# Mutating a nanobody against a bacterial N-acetyltransferase domain protein

The target is a bacterial N-acetyltransferase domain-containing protein: MALTIRAADAADLPGLRALFLATRRETYPWLAPDSLREADLDAQTEGERLWVALGAGDELAGFVSLWQPDGFIHHLYVGRDWRRQGVARALLRALPGWPATRYRLKCLRRNAAALAFYQACGFVEMGAGTGEDGDYLLLESRGDLPLGAEA

The starting nanobody, numbered sequentially along its chain, is: QVQLQESGGGLVMTGGSLRLSCAVSGRNLKFYTFAWFRQAPGKEREFVSGMIPFFGETYSADSVKDRFTISRDKTKNTVYLQMNSLKPEDTAVYYCAASRSIFPSRWSGPGSYDYWGQGTQVTVSS

Predicted complex (target, then binder):
Amino acid sequence: MALTIRAADAADLPGLRALFLATRRETYPWLAPDSLREADLDAQTEGERLWVALGAGDELAGFVSLWQPDGFIHHLYVGRDWRRQGVARALLRALPGWPATRYRLKCLRRNAAALAFYQACGFVEMGAGTGEDGDYLLLESRGDLPLGAEA
Amino acid sequence: QVQLQESGGGLVMTGGSLRLSCAVSGRNLKFYTFAWFRQAPGKEREFVSGMIPFFGETYSADSVKDRFTISRDKTKNTVYLQMNSLKPEDTAVYYCAASRSIFPSRWSGPGSYDYWGQGTQVTVSS
């Protein structure tokens, strides 16, 4: 089924809030469940540009949020039923100037699945640190790479 | 636009402690780098301590590294400087500063910061 990628609008917010909450609970199982809320999306993406990926029947498959002044990808989330279908890569390709424009992101070191995905997409480690949520890597895009184990 | 307002300065004895506050207003503050600078009479403004709230990284000048701590209260949009074991040479006007970039090229350079508060006087007496 073909994906539609477009800028988010206000009608997308309810679905985005639900997806954001569900994905964060899955990604951060060590946090207290009631410490994560749907309204957190609004605060977490204030001032950011968002794109949505829509699948069959305009079902929300994923989204990406960008702090454009620094080229910083804040969130890249794909719904559970849409994973491993190219949704995240399609969202990255919708970013302004991709792949010539370089983008950076923070990935928790313990999030092995996300780290493997970003590495397969051509992101490289350019720094590391320890923050409020634990150890992280700072990754930077270095252009499109073929998706696959050969990366 | 970001606006910064320092408070909490005053007179304190050598060995004492003081906490400075920087009330921050503006949009998209989570991606800003914040720092404290200070300027003693007749000297250039110098870096004291800084933080990148999004990454949780902090950095302090060697002269204050074990005595001063920068922190942030996300719910109040306030940046703090906790100053312990104060010395007369800490006497200065203290300034809160912010950079629009979470990746400033130089933490200690005042030119990396776009917004500044008016300053608050700290005086450490013997």
């Amino acid at each position: 089924m073909a994906l539609t990628i477009r800028a988010a609008d206000a009608a997308d917010l309810p679905g985005l809030r639900a997806l954001f909450l569900a994905t964060r609970r899955e990604t951060y199982p060590w946090l207290a469940p009631d410490s994560l809320r749907e309204a957190d999306l609004d605060a977490q993406t204030e001032g950011e540009r968002l794109w949505v990926a829509l699948g069959a029947g305009d079902e929300l498959a994923g989204f990406v949020s960008l702090w454009q002044p620094d080229g910083f990808i804040h969130h890249l989330y794909v719904g559970r039923d849409w994973r491993r279908q190219g949704v995240a890569r399609a969202l990255l390709r919708a970013l302004p100037g991709w792949p010539a424009t370089r983008y950076r992101l923070k990935c928790l070191r313990r999030n092995a699945a996300a780290l493997a995905f970003y590495q397969a997409c051509g992101f490289v480690e350019m720094g590391a640190g320890t923050g409020e949520d634990g150890d992280y890597l700072l990754l930077e895009s270095r252009g499109d790479l073929p998706l696959g184990a050969e990366a | 636009q970001v606006q910064l307002q320092e408070s909490g300065g005053g007179l304190v004895m050598t060995g004492g402690s003081l906490r400075l506050s920087c009330a921050v207003s503006g949009r998209n503050l989570k991606f800003y780098t914040f720092a404290w600078f200070r300027q003693a009479p007749g000297k250039e403004r110098e870096f004291v301590s800084g933080m990148i709230p999004f990454f949780g990284e902090t950095y302090s000048a060697d002269s204050v590294k074990d005595r001063f701590t920068i922190s942030r209260d996300k719910t109040k949009n306030t940046v703090y400087l906790q100053m312990n074991s104060l010395k007369p040479e800490d006497t200065a006007v203290y300034y809160c500063a912010a950079s629009r970039s979470i990746f400033p090229s130089r933490w200690s350079g005042p030119g990396s910061y776009d917004y500044w508060g008016q300053g608050t006087q700290v005086t450490v007496s013997s």

All structures and binding effects described here are computed, not measured.

In the computational model, does I to W at position 102 tighten or loosen the complex? This CDR3 isoleucine rests against the target's D70 and F72, and its backbone hydrogen bonds to D70. The mutation loosens the modelled complex by a wide margin, so the starting design remains the current lead. No reliable binding pose emerges, perhaps because tryptophan's double ring needs more room than this site offers.

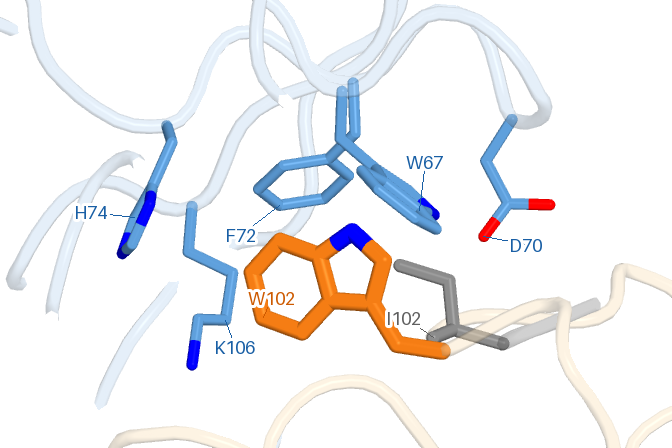
I to W at position 102 near the target's W67, D70 and F72, with the old side chain gray, the new one orange and target residues blue. These views use one predicted model apiece and draw its polar contacts as dashes; the discussion ignores those that don't recur across predictions.

Consider S to E at position 101, where the CDR3 serine hydrogen bonds to the target's D70. Does it raise, lower or preserve predicted binding? It lowers it, and the variant cannot be placed with confidence. Glutamate lacks serine's hydrogen bond donor and would bring a negative charge up to an aspartate, which is probably unwelcome.

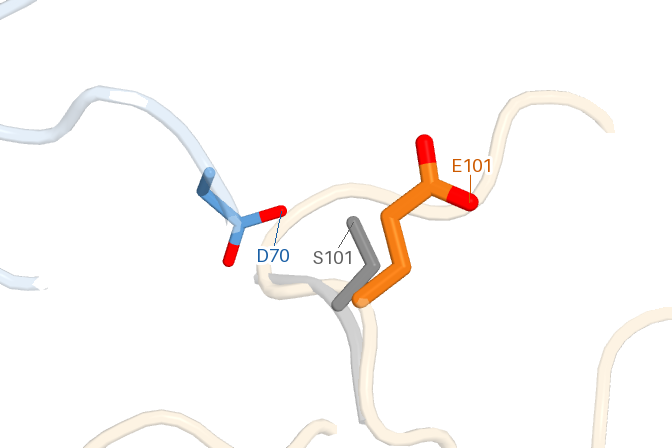
S to E at position 101, laid onto the earlier design's pose, with the target's D70.

F31 in CDR1 nestles among the target's E48, W67, F72 and H74. After F to Y at position 31, is the binder predicted to attach better than before? No, it attaches less well, and its pose is uncertain. Tyrosine adds only a hydroxyl, so the site may lack either the space or a suitable partner for a polar tip.

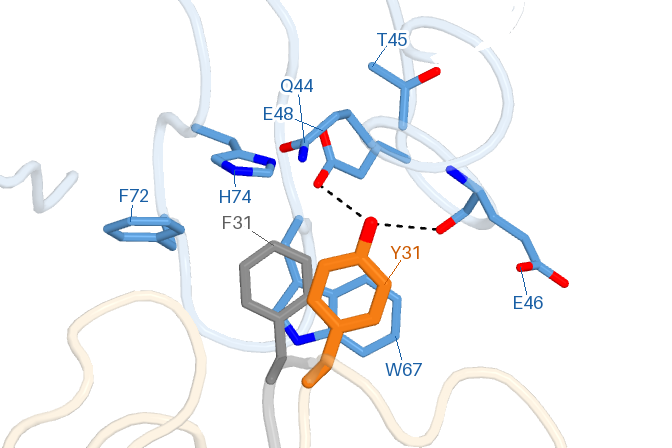
F to Y at position 31, with target residues including E48, W67, F72 and H74.

Next door in CDR1, K30 forms a salt bridge with the target's E48. How does K to Q at position 30 stack up against the current lead on predicted binding? It falls behind, with no dependable pose. Glutamine can still make hydrogen bonds but is neutral, which suggests that the positive charge matters beside this glutamate.

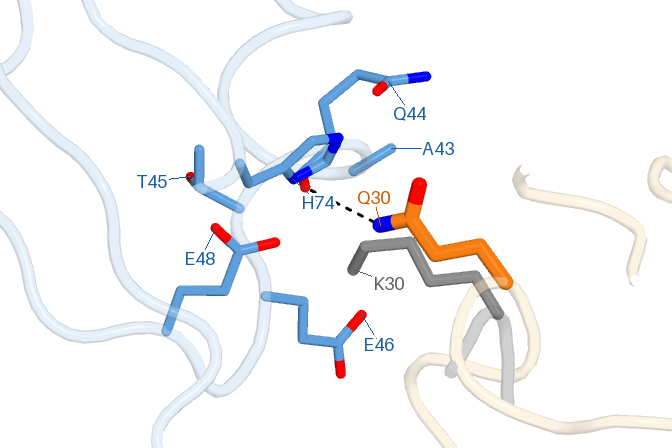
K to Q at position 30, with target residues including Q44, E46 and E48.

In CDR2, E57 hydrogen bonds to the target's Y136. Compare E to K at position 57 with the current lead: which is expected to bind more tightly? The variant is, and it becomes the current lead. K57 hydrogen bonds to the backbone of the target's A128 instead, while the binder's F54 loses touch with H74 and its I102 no longer leans on D70. Lysine can donate a hydrogen bond to a backbone carbonyl, as glutamate cannot, and this may explain the gain.

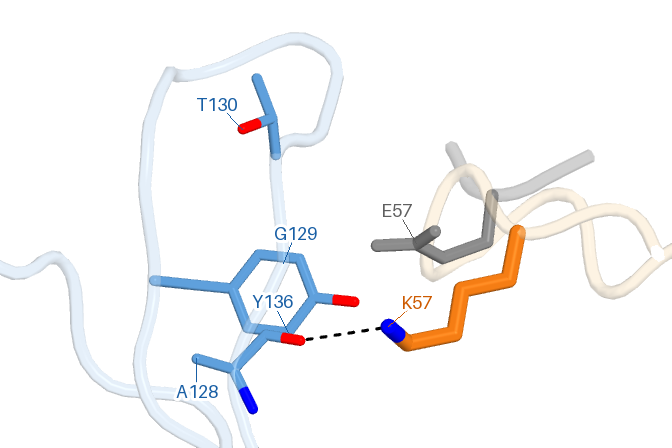
E to K at position 57, with the target's A128, G129, T130 and Y136.

Good or bad for predicted binding: F to Y at position 54? In the current lead, this CDR2 ring lies against the target's F72 and K106, with a backbone hydrogen bond to K106. The mutation proves neither good nor bad, and F54 stays. Tyrosine keeps the side chain contacts and reaches the target's H74, though the backbone bond drops out. A hydroxyl seems easier to accommodate here than at position 31.

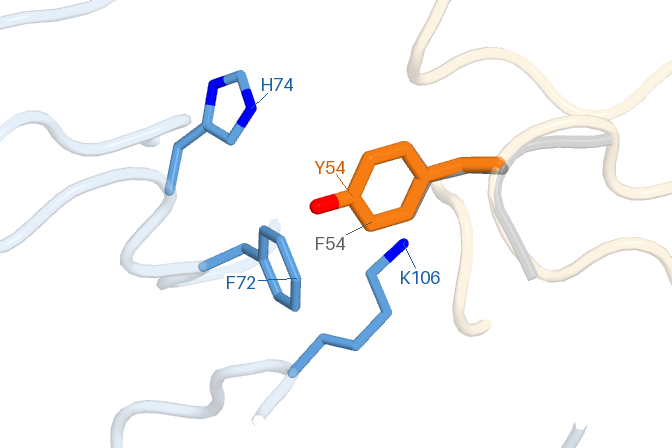
F to Y at position 54, with the target's F72, H74 and K106.

Does F to G at position 54, which removes the ring lying on the target's F72 and K106, tighten or loosen the modelled complex? It loosens it. Glycine keeps the backbone bond to K106 but has no side chain to cover the surface. The binder's F55 also loses the target's L138, while I102 settles back against D70. Taken with the tyrosine result, this suggests that the ring's bulk is useful.

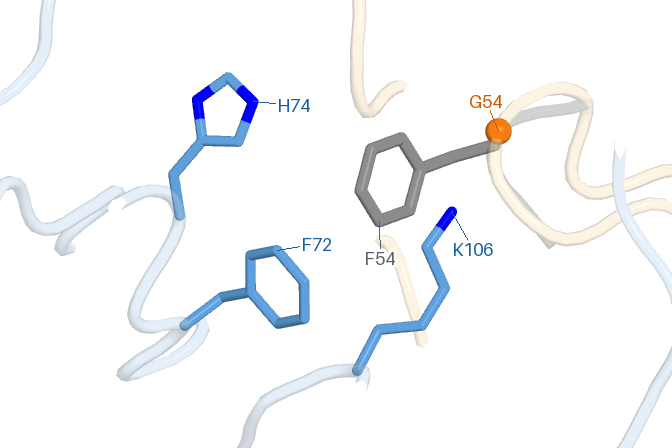
F to G at position 54, with the target's F72, H74 and K106.

Consider F to D at position 55 in CDR2. The phenylalanine touches the target's F72, K106, Y136 and L138, and its backbone hydrogen bonds to Y136. Is predicted binding raised, lowered or preserved? It is lowered sharply, and the model finds no convincing pose. Despite the nearby lysine, this patch is largely hydrophobic, and burying a small charged group against it is likely to be costly.

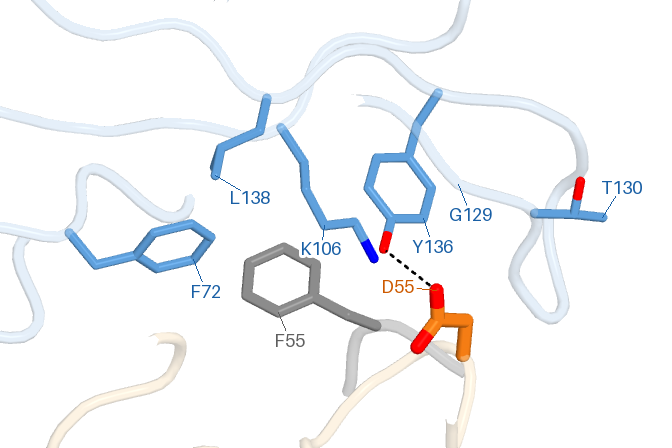
F to D at position 55, with target residues including F72, K106, Y136 and L138.

R100 in CDR3 only grazes the target's W67, P69 and D70. Is the binder expected to attach better after R to V at position 100? No, about as before, so the arginine stays. V100 makes a backbone hydrogen bond to W67. In CDR1, R27 comes to rest on the target's E46, and N28 replaces K30 in bonding to the E46 backbone. The arginine side chain at position 100 apparently contributes little.

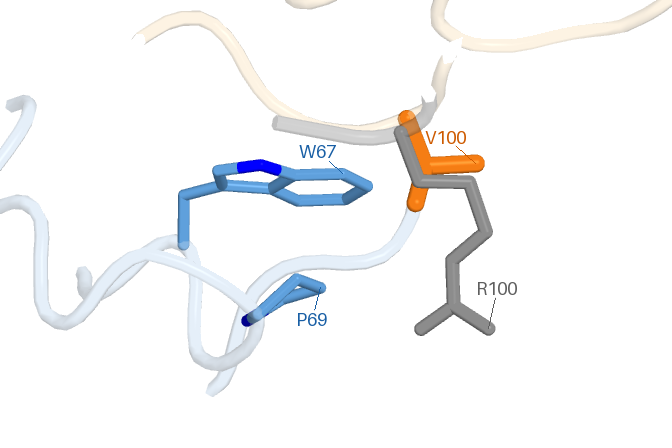
R to V at position 100, with the target's W67 and P69.

How does F to N at position 31 stack up against the current lead, whose phenylalanine sits among the target's E48, W67, F72 and H74? It is predicted to be far behind, and its position on the target is unresolved. Asparagine is small and polar, and probably cannot fill this aromatic site. With tyrosine also faring worse, the site seems to prefer a plain nonpolar ring.

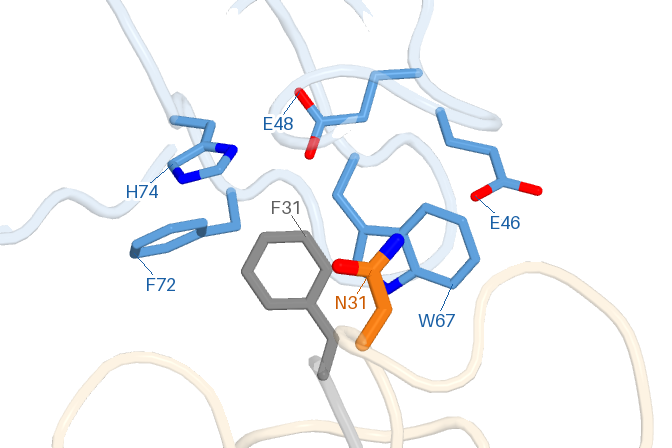
F to N at position 31, with target residues including E48, W67, F72 and H74.

Compare I to R at position 102 with the current lead, where isoleucine contacts the target's F72 and bonds to D70 through its backbone. Which binds more tightly in the model? The current lead does, by a long way. The variant has no trustworthy pose. Arginine might seem a natural partner for D70, but like tryptophan it is much larger than isoleucine and may not fit comfortably.

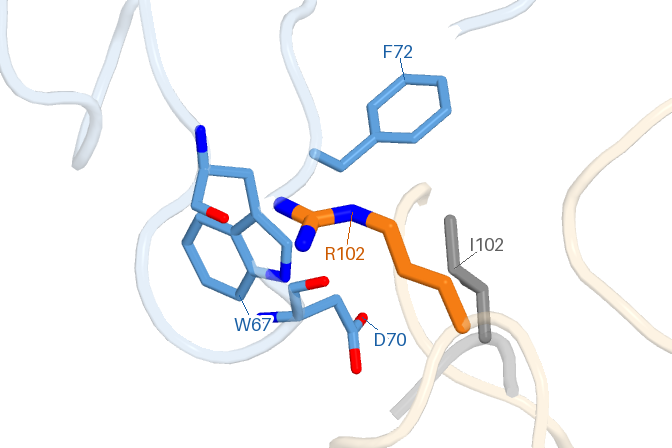
I to R at position 102, laid onto the earlier design's pose, with the target's W67, D70 and F72.

Good or bad for modelled binding: S to A at position 101, which removes the hydroxyl from the serine bonded to the target's D70? Very bad. Alanine merely brushes D70, and the binder's F103 loses the target's F72, although I102 regains side chain contact with D70. Neither alanine nor glutamate can donate a side chain hydrogen bond, so both results point to that bond as an anchor for CDR3.

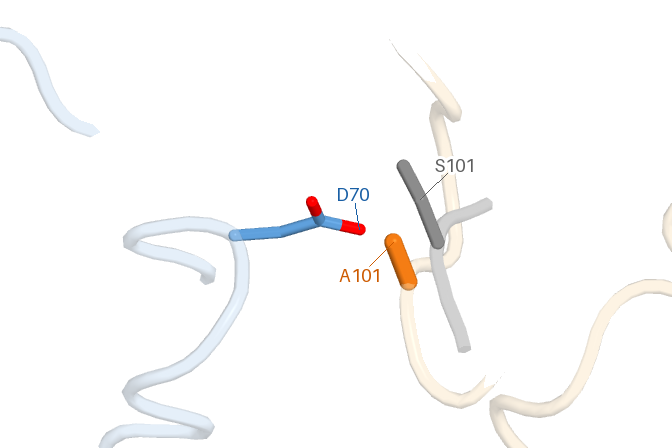
S to A at position 101, with the target's D70.

In the model, does F to L at position 55 tighten or loosen the complex? The ring being replaced spans the target's F72, K106, Y136 and L138. The mutation tightens the complex and joins K57 in the current lead. Leucine gives up F72 and K106 but keeps Y136, L138 and the backbone bond to Y136. In CDR1, N28 gains a hydrogen bond to the target's E46 backbone and K30 meets Q44. Unlike aspartate, leucine stays hydrophobic, and its smaller size may let the binder seat better.

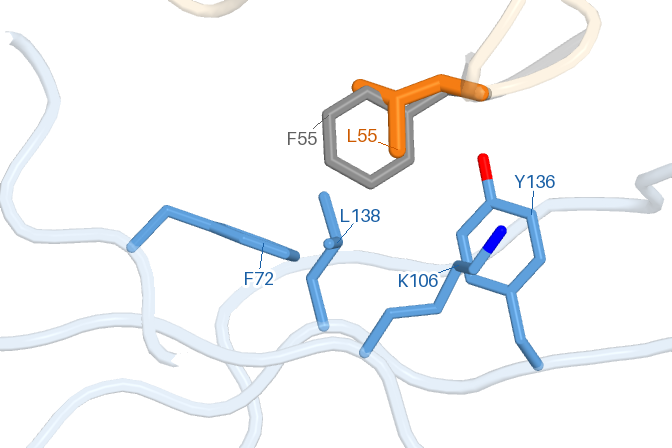
F to L at position 55, with the target's F72, K106, Y136 and L138.

Consider F to Y at position 54 again, now beside L55, with the phenylalanine still against the target's F72 and K106. Does it raise, lower or preserve computed binding? It preserves it, and the current lead is unchanged. Tyrosine holds both contacts and this time keeps the backbone bond to K106, while the binder's F31 loses the target's E48. Either ring appears to serve.

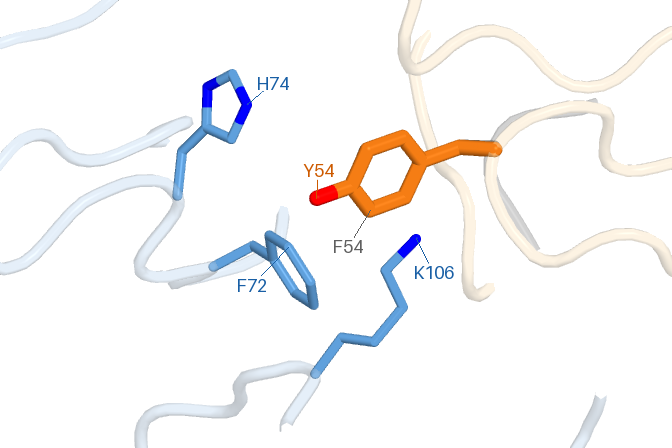
F to Y at position 54 in the L55 design, with the target's F72, H74 and K106.

G56 in CDR2 makes only glancing contact with the target's T130. After G to A at position 56, is the binder predicted to attach better? No, about the same, and glycine is retained. Alanine skims T130 and G131, and the binder's K30 slips away from the target's Q44. The added methyl seems to find room but little to grip.

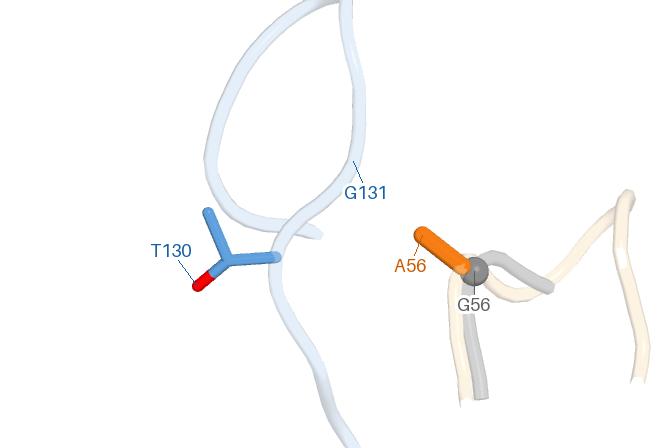
G to A at position 56, with the target's T130 and G131.

F103 in CDR3 lies across the target's D70, F72, R104 and L138. How does F to L at position 103 stack up against the current lead in the prediction? Roughly level, so F103 stays. Leucine keeps only the contact with R104. The contacts do not explain why losing the others costs so little, though the ring may be less important than its reach suggests.

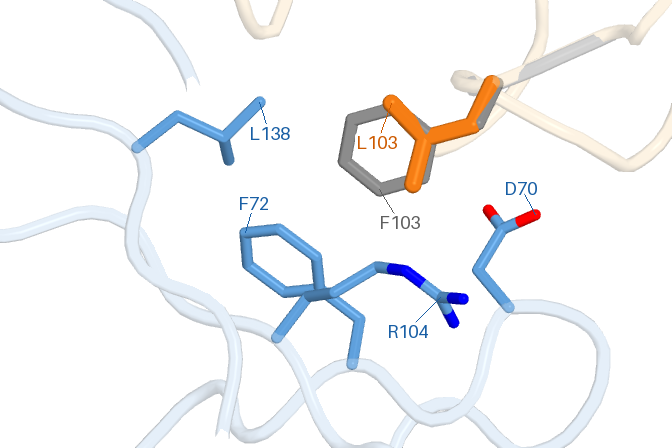
F to L at position 103, with the target's D70, F72, R104 and L138.

Compare I to R at position 102 with the current lead, which now carries L55 and whose isoleucine still touches the target's F72 and bonds to the D70 side of the site through its backbone. Which is predicted to bind more tightly? The current lead, by a large margin. Arginine keeps both interactions and adds a salt bridge with D70. However, the binder's K30 loses Q44 and its salt bridge with E48, even as N28 gains W67. A large residue here may shift the binder, so that a local gain is paid for in CDR1.

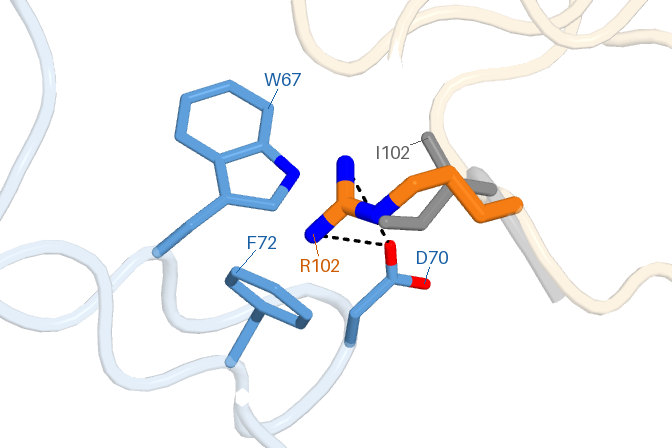
I to R at position 102 in the L55 design, with the target's W67, D70 and F72.

Good or bad for predicted binding: Y to N at position 32, a CDR1 tyrosine that leans on the target's W67? Good, and the mutation is carried forward. Asparagine makes no lasting contact with the target, and the binder's N28 loses its bond to the E46 backbone, so the contacts do not account for the improvement. A smaller side chain might leave neighboring loops more room to settle, but that is a guess.

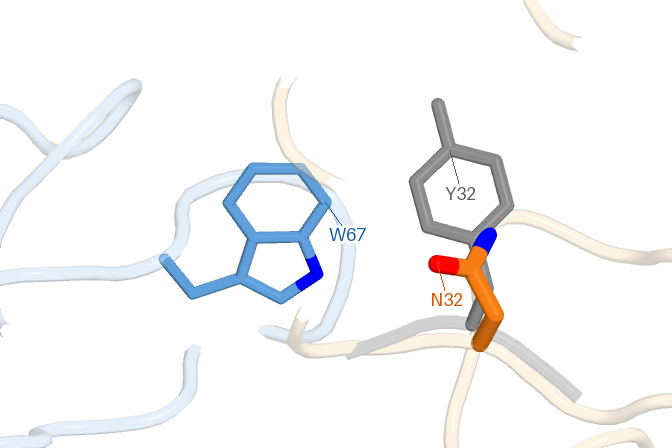
Y to N at position 32, with the target's W67.

The best design overall combines E to K at position 57, F to L at position 55 and Y to N at position 32. It is predicted to bind far better than the starting nanobody, with a confidently modelled interface.

Its sequence is: QVQLQESGGGLVMTGGSLRLSCAVSGRNLKFNTFAWFRQAPGKEREFVSGMIPFLGKTYSADSVKDRFTISRDKTKNTVYLQMNSLKPEDTAVYYCAASRSIFPSRWSGPGSYDYWGQGTQVTVSS

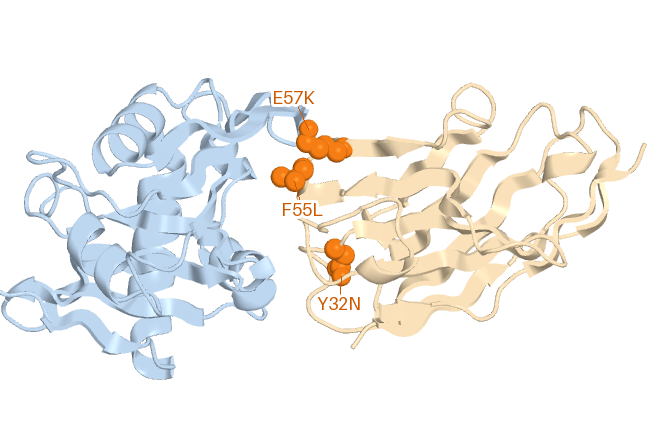
The whole final complex, with the target pale blue, the binder pale orange and side chains that differ from the start as orange spheres.

The predictions favor a binder that covers the aromatic strand surface around the target's W67, F72 and H74 and pairs with the acidic residues at its edges. In CDR1, that means phenylalanine at position 31, a positive lysine at 30 facing the target's E48, and asparagine over tyrosine at 32. In CDR2, they favor an aromatic ring at 54, a medium hydrophobic residue such as leucine at 55 against the target's Y136, and lysine at 57 to reach the A128 backbone. In CDR3, they favor serine at 101 bonded to the target's D70 and a compact isoleucine at 102 against F72. The binder's framework K74 also forms a salt bridge with the target's E132, though its contribution is untested.

Binder positions 56, 100 and 103 each tolerate the substitution tried there. The predictions argue against tyrosine or asparagine at 31, losing the charge at 30, removing the side chain at 54, an acid at 55, giving up the hydroxyl at 101, and a large residue at 102, even one that offers a salt bridge.